Substitutions in a minibinder against a sigma factor-like DNA-binding protein

The target is a sigma factor-like helix-turn-helix DNA-binding protein from Coprobacillaceae; the sequence shown may be one domain of it.

Target sequence: MDIYRQIVNMGIDQLIDTSSLIQNIKKREMISYMEQCLLHLTQKQKTRIYKYYYQGKTKVSIAKEENVSEGAIRKSLSQSIYQLRKMMYVYLR
Starting binder sequence: EEISLDELIRRFLIYLEEEEDDEDAEKFRQLAVVILALYREFAEEDDDPEIERFFLQPFLNTIEYYAESKGLSFEDVLERVLERAQ

Backbone model:
Amino acid sequence: MDIYRQIVNMGIDQLIDTSSLIQNIKKREMISYMEQCLLHLTQKQKTRIYKYYYQGKTKVSIAKEENVSEGAIRKSLSQSIYQLRKMMYVYLR
Amino acid sequence: EEISLDELIRRFLIYLEEEEDDEDAEKFRQLAVVILALYREFAEEDDDPEIERFFLQPFLNTIEYYAESKGLSFEDVLERVLERAQ
């Protein structure tokens, strides 16, 4: 299955073909808001999210790499996700 | 193998890793990873089929923002992202 064709069919043409000034302002505001969301996370929190969600490392493995308890990693990830959910939910509604 | 928003975001992250001379890539990597994390958390809690479309827009905006910052076209970047191997 060609995901590119799916994206084009689902709405990319709508995004590209949108010429409304209001929609362009909303796109720029979304990008700025997402950057502000990142400012609410420490570098350590961002690194842990990267290791867990993108690199697929377990919480135990991350804990060993950083020489901390697995519980500390679990709490750190839970706190980060909670913060991100609140910010993105408010914006994306 | 199924192609999903999860896979599309992963391919963008691979694309950014292969552009290792781009010091601005860290910001876009962080944005993409946050979207991936949130998508997975929402998808695990709710079987709503609209969750994928809900996160597709912020992700496509991230690609567009990246392309604009590099003077590249959105379509060219997206096409290159889709060509990335797992």
């Amino acid at each position: 299955m060609d995901i590119y064709r799916q994206i084009v069919n689902m709405g990319i043409d709508q995004l590209i073909d949108t010429s409304s000034l209001i929609q362009n302002i909303k796109k720029r505001e979304m990008i700025s808001y997402m950057e502000q969301c990142l400012l609410h996370l420490t570098q350590k929190q961002k690194t842990r999210i990267y290791k867990y969600y993108y690199q697929g490392k377990t919480k135990v493995s991350i804990a060993k790499e950083e020489n901390v308890s697995e519980g500390a990693i679990r709490k750190s990830l839970s706190q980060s996700i909670y913060q991100l959910r609140k910010m993105m939910y408010v914006y994306l509604r | 193998e199924e192609i999903s928003l999860d896979e599309l975001i992963r391919r963008f992250l691979i694309y950014l890793e292969e552009e290792e001379d781009d010091e601005d890539a860290e910001k876009f990597r962080q944005l993409a990873v946050v979207i991936l994390a949130l998508y997975r958390e929402f998808a695990e809690e709710d079987d709503d089929p609209e969750i994928e479309r809900f996160f597709l827009q912020p992700f496509l905006n991230t690609i567009e923002y990246y392309a604009e910052s590099k003077g590249l076209s959105f379509e060219d970047v997206l096409e290159r992202v889709l060509e990335r191997a797992q």

Every structure and every outcome described here is computed, and none has been measured.

1. The first reference is the starting design. A variant carries A37Y and E45N, both on helix 2 of the binder. A37 packs against target Y53, and E45 forms a salt bridge with target R85. Is A37Y with E45N likely to make the binder stickier toward the target?

Result: No, likely much less sticky, so the reference stays. The model finds no reliable placement for this variant, leaving no new contacts to read. One possible reason is that bulky tyrosine does not fit where small alanine sat, but E45N also removes a charge, and the two effects cannot be separated.

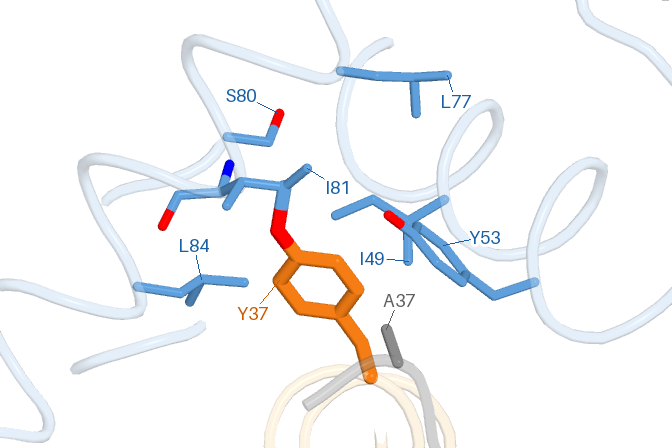
The A37Y substitution, with the old side chain in gray, the new one in orange and target residues including I49, Y53 and I81 in blue. Throughout, dashed lines are the polar contacts of just the one model drawn; the text goes by what most predictions agree on, which may be fewer bonds.

2. This variant combines L13I (helix 1), Y65E (helix 3) and L78M (helix 4). L13 packs on target Y54, Y65 on target I31, and L78 on target Y4 and I7. Would the trio tighten or loosen the grip on the target?

Result: Neither, by prediction, and the reference stays. I13 still packs on Y54, while E65 only grazes target R28 and M78 has no steady contact. The pose shifts, and the binder's F54 picks up target M88, which may offset some of what is lost.

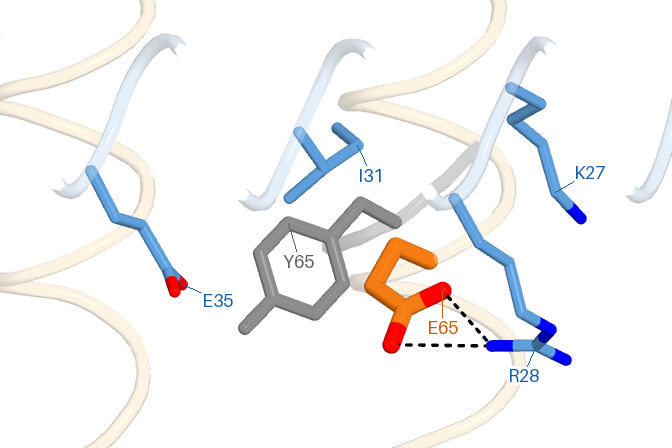
The Y65E substitution, with target residues K27, R28, I31 and E35.

3. On helix 4, F74Y and E75D are made together. F74 packs on target I16, and E75 lightly touches target Y4. Would this pair be a step backward for this binder?

Result: No, the prediction is more like standing still, and the reference is kept. Neither new side chain holds a steady contact. The pose moves, with F54 reaching target M88 and N61 trading target M30 for I31, so the contacts that remain may be enough to hold the level.

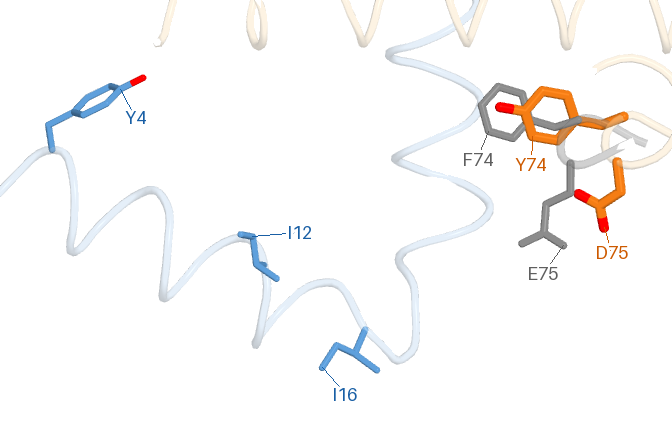
The F74Y and E75D substitutions, with target residues Y4, I12 and I16.

4. Here L36I (helix 2) joins R53I (helix 3). L36 makes only slight contact with target Y53 and Y54, while R53 packs on target M10. Does this pair weaken binding?

Result: Yes, it does, by a large predicted margin; the reference stands. I36 has no steady contact, I53 only brushes target I3, and E17 no longer packs on Y54. These small contact changes do not fully explain so large a drop, and the pair does not show which substitution matters more.

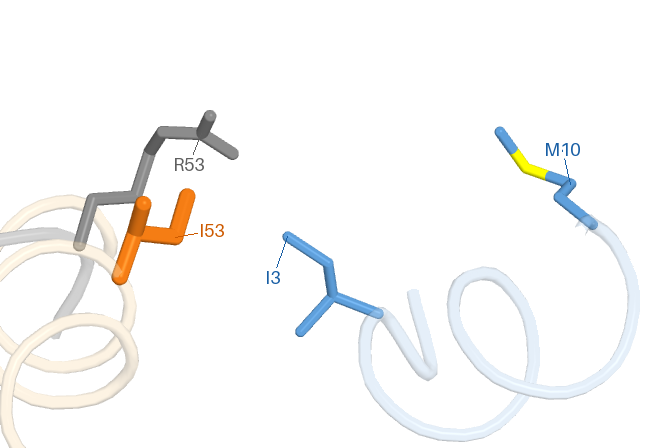
The R53I substitution, with target residues I3 and M10.

5. This variant has R10I (helix 1) and E41V (helix 2). R10 grazes target Y54. E41 hydrogen-bonds to target Y53, packs on Y53 and I81, and makes a backbone hydrogen bond to target R85. Would the pair disrupt binding to the target?

Result: Yes, binding is predicted to be disrupted, and the reference is unchanged. I10 still grazes Y54. V41 keeps its packing but loses both hydrogen bonds. A likely factor is that valine's side chain cannot hydrogen-bond to Y53 as glutamate's does.

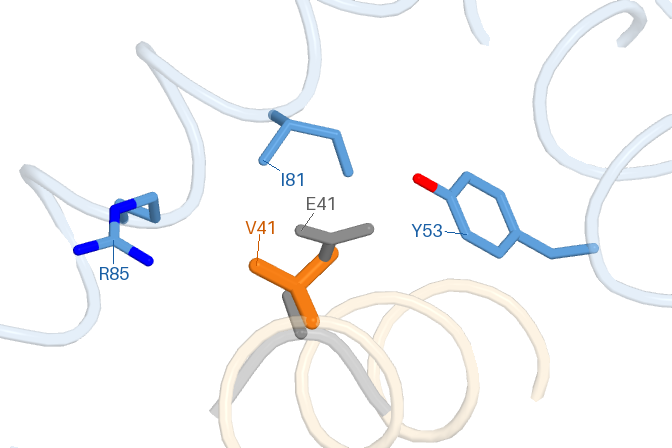
The E41V substitution, with target residues Y53, I81 and R85.

6. L36K is made alone. L36, on helix 2, lies lightly against target Y53 and Y54. Is L36K likely to make the binder stickier toward the target?

Result: No, likely far less sticky, so the reference stays. No dependable pose is found. With no partner substitution, the drop belongs to L36K itself. Leucine touches the target so little that contacts alone do not explain it; a charge in oily surroundings is a plausible cause.

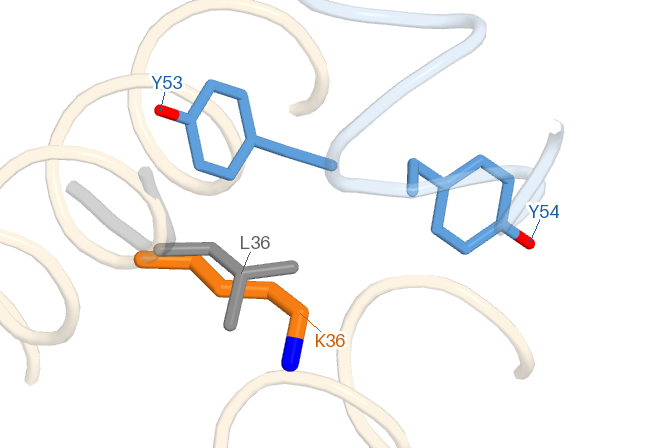
The L36K substitution, with target residues Y53 and Y54.

7. A37E (helix 2) is paired with L82I (helix 4). A37 packs on target Y53, and L82 on target I3 and Y4. Would A37E with L82I tighten or loosen the grip on the target?

Result: Loosen it, by a large predicted margin, and the reference holds. Again there is no trustworthy pose. Glutamate is larger than alanine and charged, either of which may be unwelcome beside Y53, though L82I could contribute.

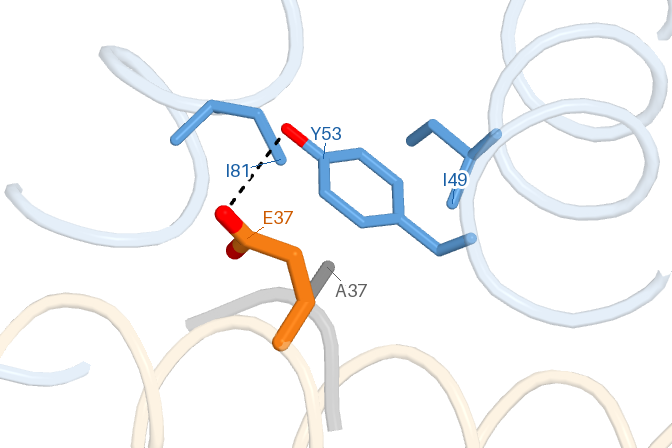
The A37E substitution, with target residues I49, Y53 and I81.

8. Three substitutions fall on helix 2: R29L, Q30S and L38V. R29 packs on target Y50, Q30 on target L38 and K46, and the binder's L38 on target L84, R85 and M88. Would the trio be a step backward for this binder?

Result: Yes, binding is predicted to worsen, and the reference remains. L29 and V38 keep their partners, but S30 reaches only target L38. Serine is probably too short to hold K46 as well. Contacts are also lost at R40, L60 and L82, so the blame stays shared.

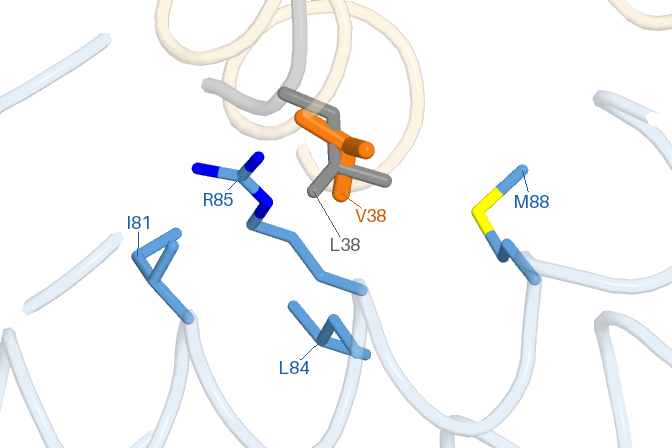
The L38V substitution, with target residues I81, L84, R85 and M88.

9. This variant carries E17F (helix 1), E45I (helix 2) and N61D (helix 3). E17 hydrogen-bonds to target Y50 and Y54 and packs on Y54; E45 has its salt bridge with target R85; N61 packs on target M30. Does the trio weaken binding?

Result: Yes, it is predicted to, and the reference stays. F17 packs on both tyrosines without the hydrogen bonds, I45 merely grazes R85, and D61 turns to target K27 as E64 loses its salt bridge there. Uncharged isoleucine cannot replace the R85 salt bridge, a probable part of the cost.

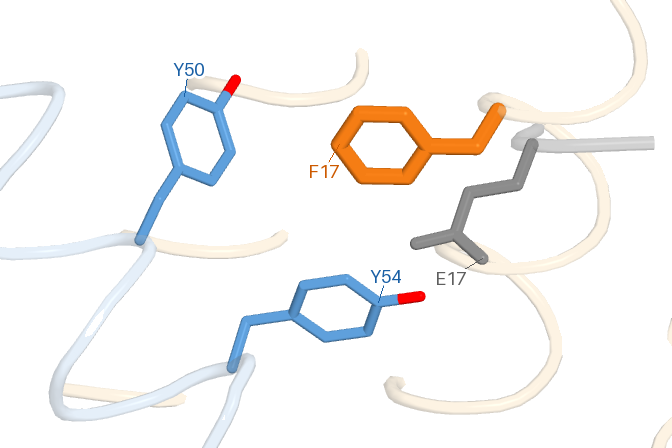
The E17F substitution, with target residues Y50 and Y54.

10. L13I (helix 1) returns, now with K27R (helix 2). L13 packs on target Y54, and K27 forms a salt bridge with target E35. Would this pair disrupt binding to the target?

Result: No, it is predicted to enhance binding, and this variant becomes the reference. I13 still packs on Y54 and R27 keeps the salt bridge, as expected when one positive charge replaces another. E17 stops packing on Y54. The contacts therefore do not explain the gain.

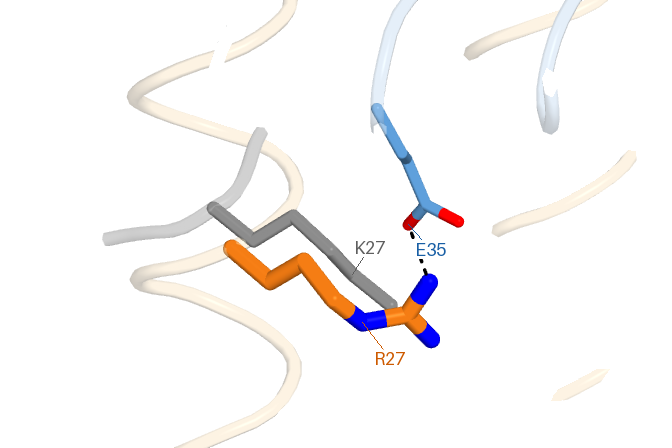
The K27R substitution, with target residue E35.

11. P58M (helix 3) and L82K (helix 4) are added. P58 packs on target M30, and L82 on target I3 and Q6. Is the pair likely to make the binder stickier toward the target?

Result: Yes, likely stickier, and both substitutions are carried into the new reference. M58 packs on target M30, M34 and M88, while K82's side chain hydrogen-bonds to the backbone of target V8. Methionine's longer, oily side chain suits this methionine-rich patch, though the pose also shifts and the two effects are not separated.

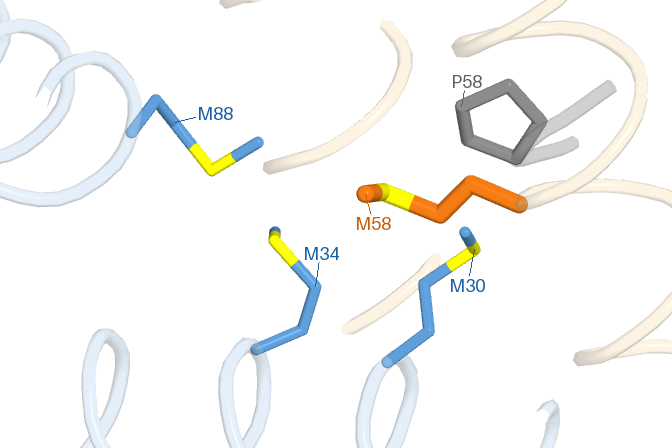
The P58M substitution, with target residues M30, M34 and M88.

12. E2D, in the N-terminal loop, comes with E41F on helix 2. E2 packs on target R5 and forms a salt bridge with it. E41 now has a salt bridge with target R85 besides its hydrogen bonds to Y53 and R85 and its packing on Y53 and I81. Would the pair tighten or loosen the grip on the target?

Result: Loosen it, by a large predicted margin; the reference is kept. D2 has no steady contact, and F41 packs only on I81 and R85. Two salt bridges to arginines disappear together, which probably costs more than phenylalanine's packing returns.

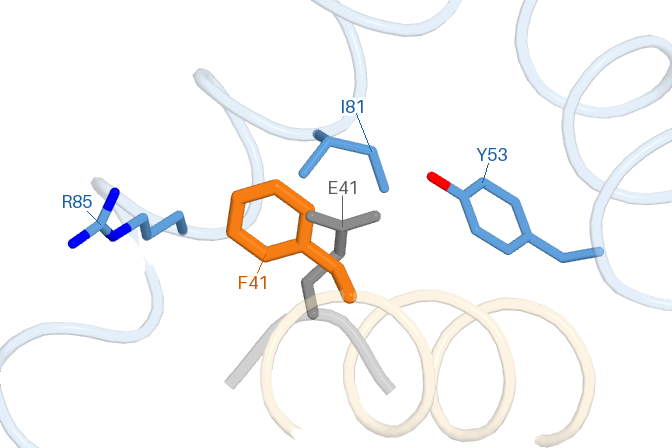
The E41F substitution, with target residues Y53, I81 and R85.

13. L31F is made alone on helix 2. L31 packs on target M34, E35 and L38. Would L31F be a step backward for this binder?

Result: No, a predicted step forward, and L31F joins the reference. F31 packs on target Y33 and M34. F28 gains M34, M58 gains Y33, and E68 forms a salt bridge with target K27, although R27 gives up its salt bridge with E35. The larger aromatic ring probably suits this oily, partly aromatic patch.

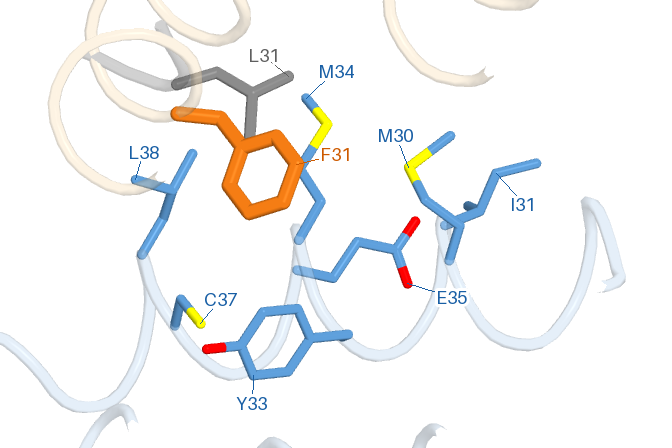
The L31F substitution, with target residues including M30, Y33, M34, E35 and L38.

14. V33A and L36D (helix 2) are combined with L56S (helix 3). V33 packs on target I49 and Y50, L36 on target Y54, and L56 on target Y4. Does the trio weaken binding?

Result: Yes, it does, by a large predicted margin, and the reference stays. No reliable pose emerges. All three replacements are smaller or more polar than the oily side chains they displace, a likely common fault, but their shares cannot be told apart.

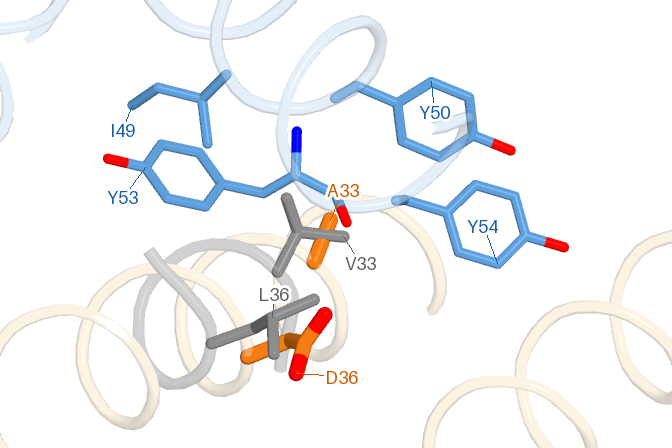
The V33A and L36D substitutions, with target residues I49, Y50, Y53 and Y54.

15. I3T (loop) is paired with R27L (helix 2). I3 grazes target V8; R27 grazes target M34, E35 and L38. Would the pair disrupt binding to the target?

Result: Yes, binding is predicted to be disrupted, and the reference is unchanged. T3 actually packs on V8, while L27 only touches target L38. F28 loses M34, and F31 swaps Y33 for L38. With contacts both gained and lost, the cause remains unclear.

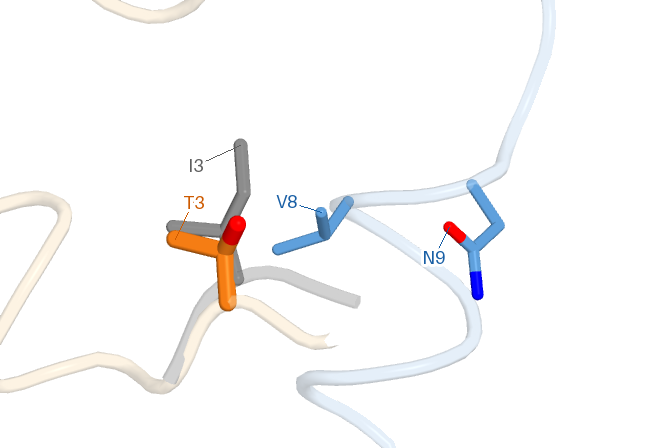
The I3T substitution, with target residues V8 and N9.

16. Q30E and V34I (helix 2) are joined by N61D (helix 3). Q30 lightly touches target L38, Q43 and K46; V34 packs on target L84; N61 packs on target Q23 and M30. Is the trio likely to make the binder stickier toward the target?

Result: Yes, likely stickier, and all three enter the reference. E30 forms a salt bridge with K46, I34 packs on both L41 and L84, and D61 keeps M30 but not Q23. The new pairing of opposite charges at K46 is a plausible contributor, though the trio shares the credit.

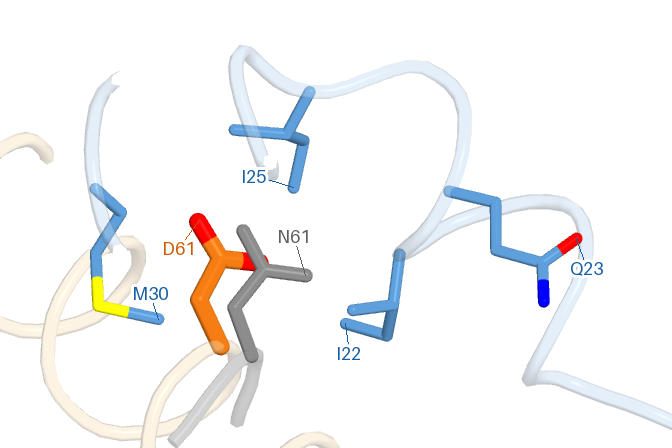
The N61D substitution, with target residues I22, Q23, I25 and M30.

17. L60N (helix 3) is made with E75P (helix 4). L60 packs on target Y4, I7 and V8, and E75 on target I12. Would the pair tighten or loosen the grip on the target?

Result: Loosen it, by prediction, so the reference from the previous variant stands. Neither N60 nor P75 keeps a steady contact, and E2 loses its salt bridge with target R5. Polar asparagine is probably a poor match for the oily patch leucine covered.

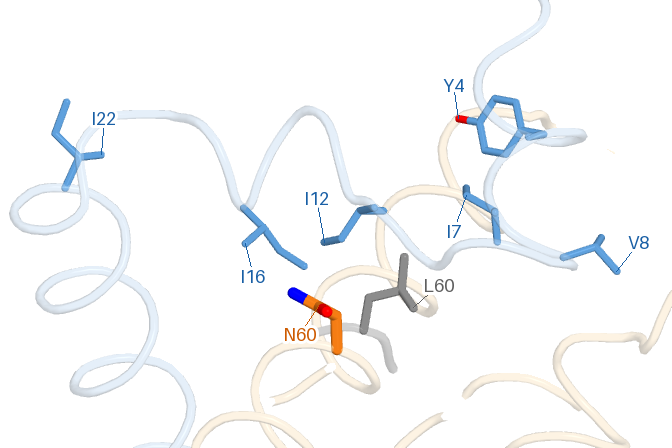
The L60N substitution, with target residues including Y4, I7, V8 and I12.

The best design overall is the variant from paragraph 16, predicted to bind far better than the start. It carries L13I, K27R, Q30E, L31F, V34I, P58M, N61D and L82K.

Final binder sequence: EEISLDELIRRFIIYLEEEEDDEDAERFREFAVIILALYREFAEEDDDPEIERFFLQMFLDTIEYYAESKGLSFEDVLERVKERAQ

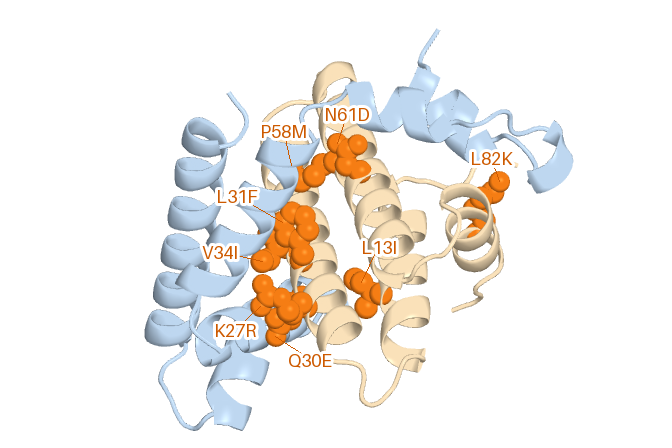
The whole final complex, with the target in pale blue, the binder in pale orange and the side chains that differ from the start as orange spheres.

What this target wants from a binder

The predictions favor a mostly oily helix 2 with charges at chosen points. Position 31 favors a large aromatic side chain against target Y33 and M34, the clearest gain because L31F was tested alone. Position 36 favors leucine: lysine alone fails badly, and isoleucine and aspartate fail in company. Position 37 appears to need something small beside target Y53, since tyrosine and glutamate both come with large losses, each alongside another substitution.

Acidic side chains seem useful at 41 and 45, near target Y53 and R85, and at 30, facing target K46. Replacements at 41 and 45 accompany losses, but never alone. On helix 3, methionine at 58 and leucine at 60 suit oily target surfaces, while lysine at 82 on helix 4 can reach the backbone of target V8. These, too, were tested only in combination.

What the predictions advise against is placing charge at 36, adding bulk or charge at 37, or giving up the acids that face the target's arginines. Kept contacts do not guarantee kept binding, so substitutions that changed together are best retested singly.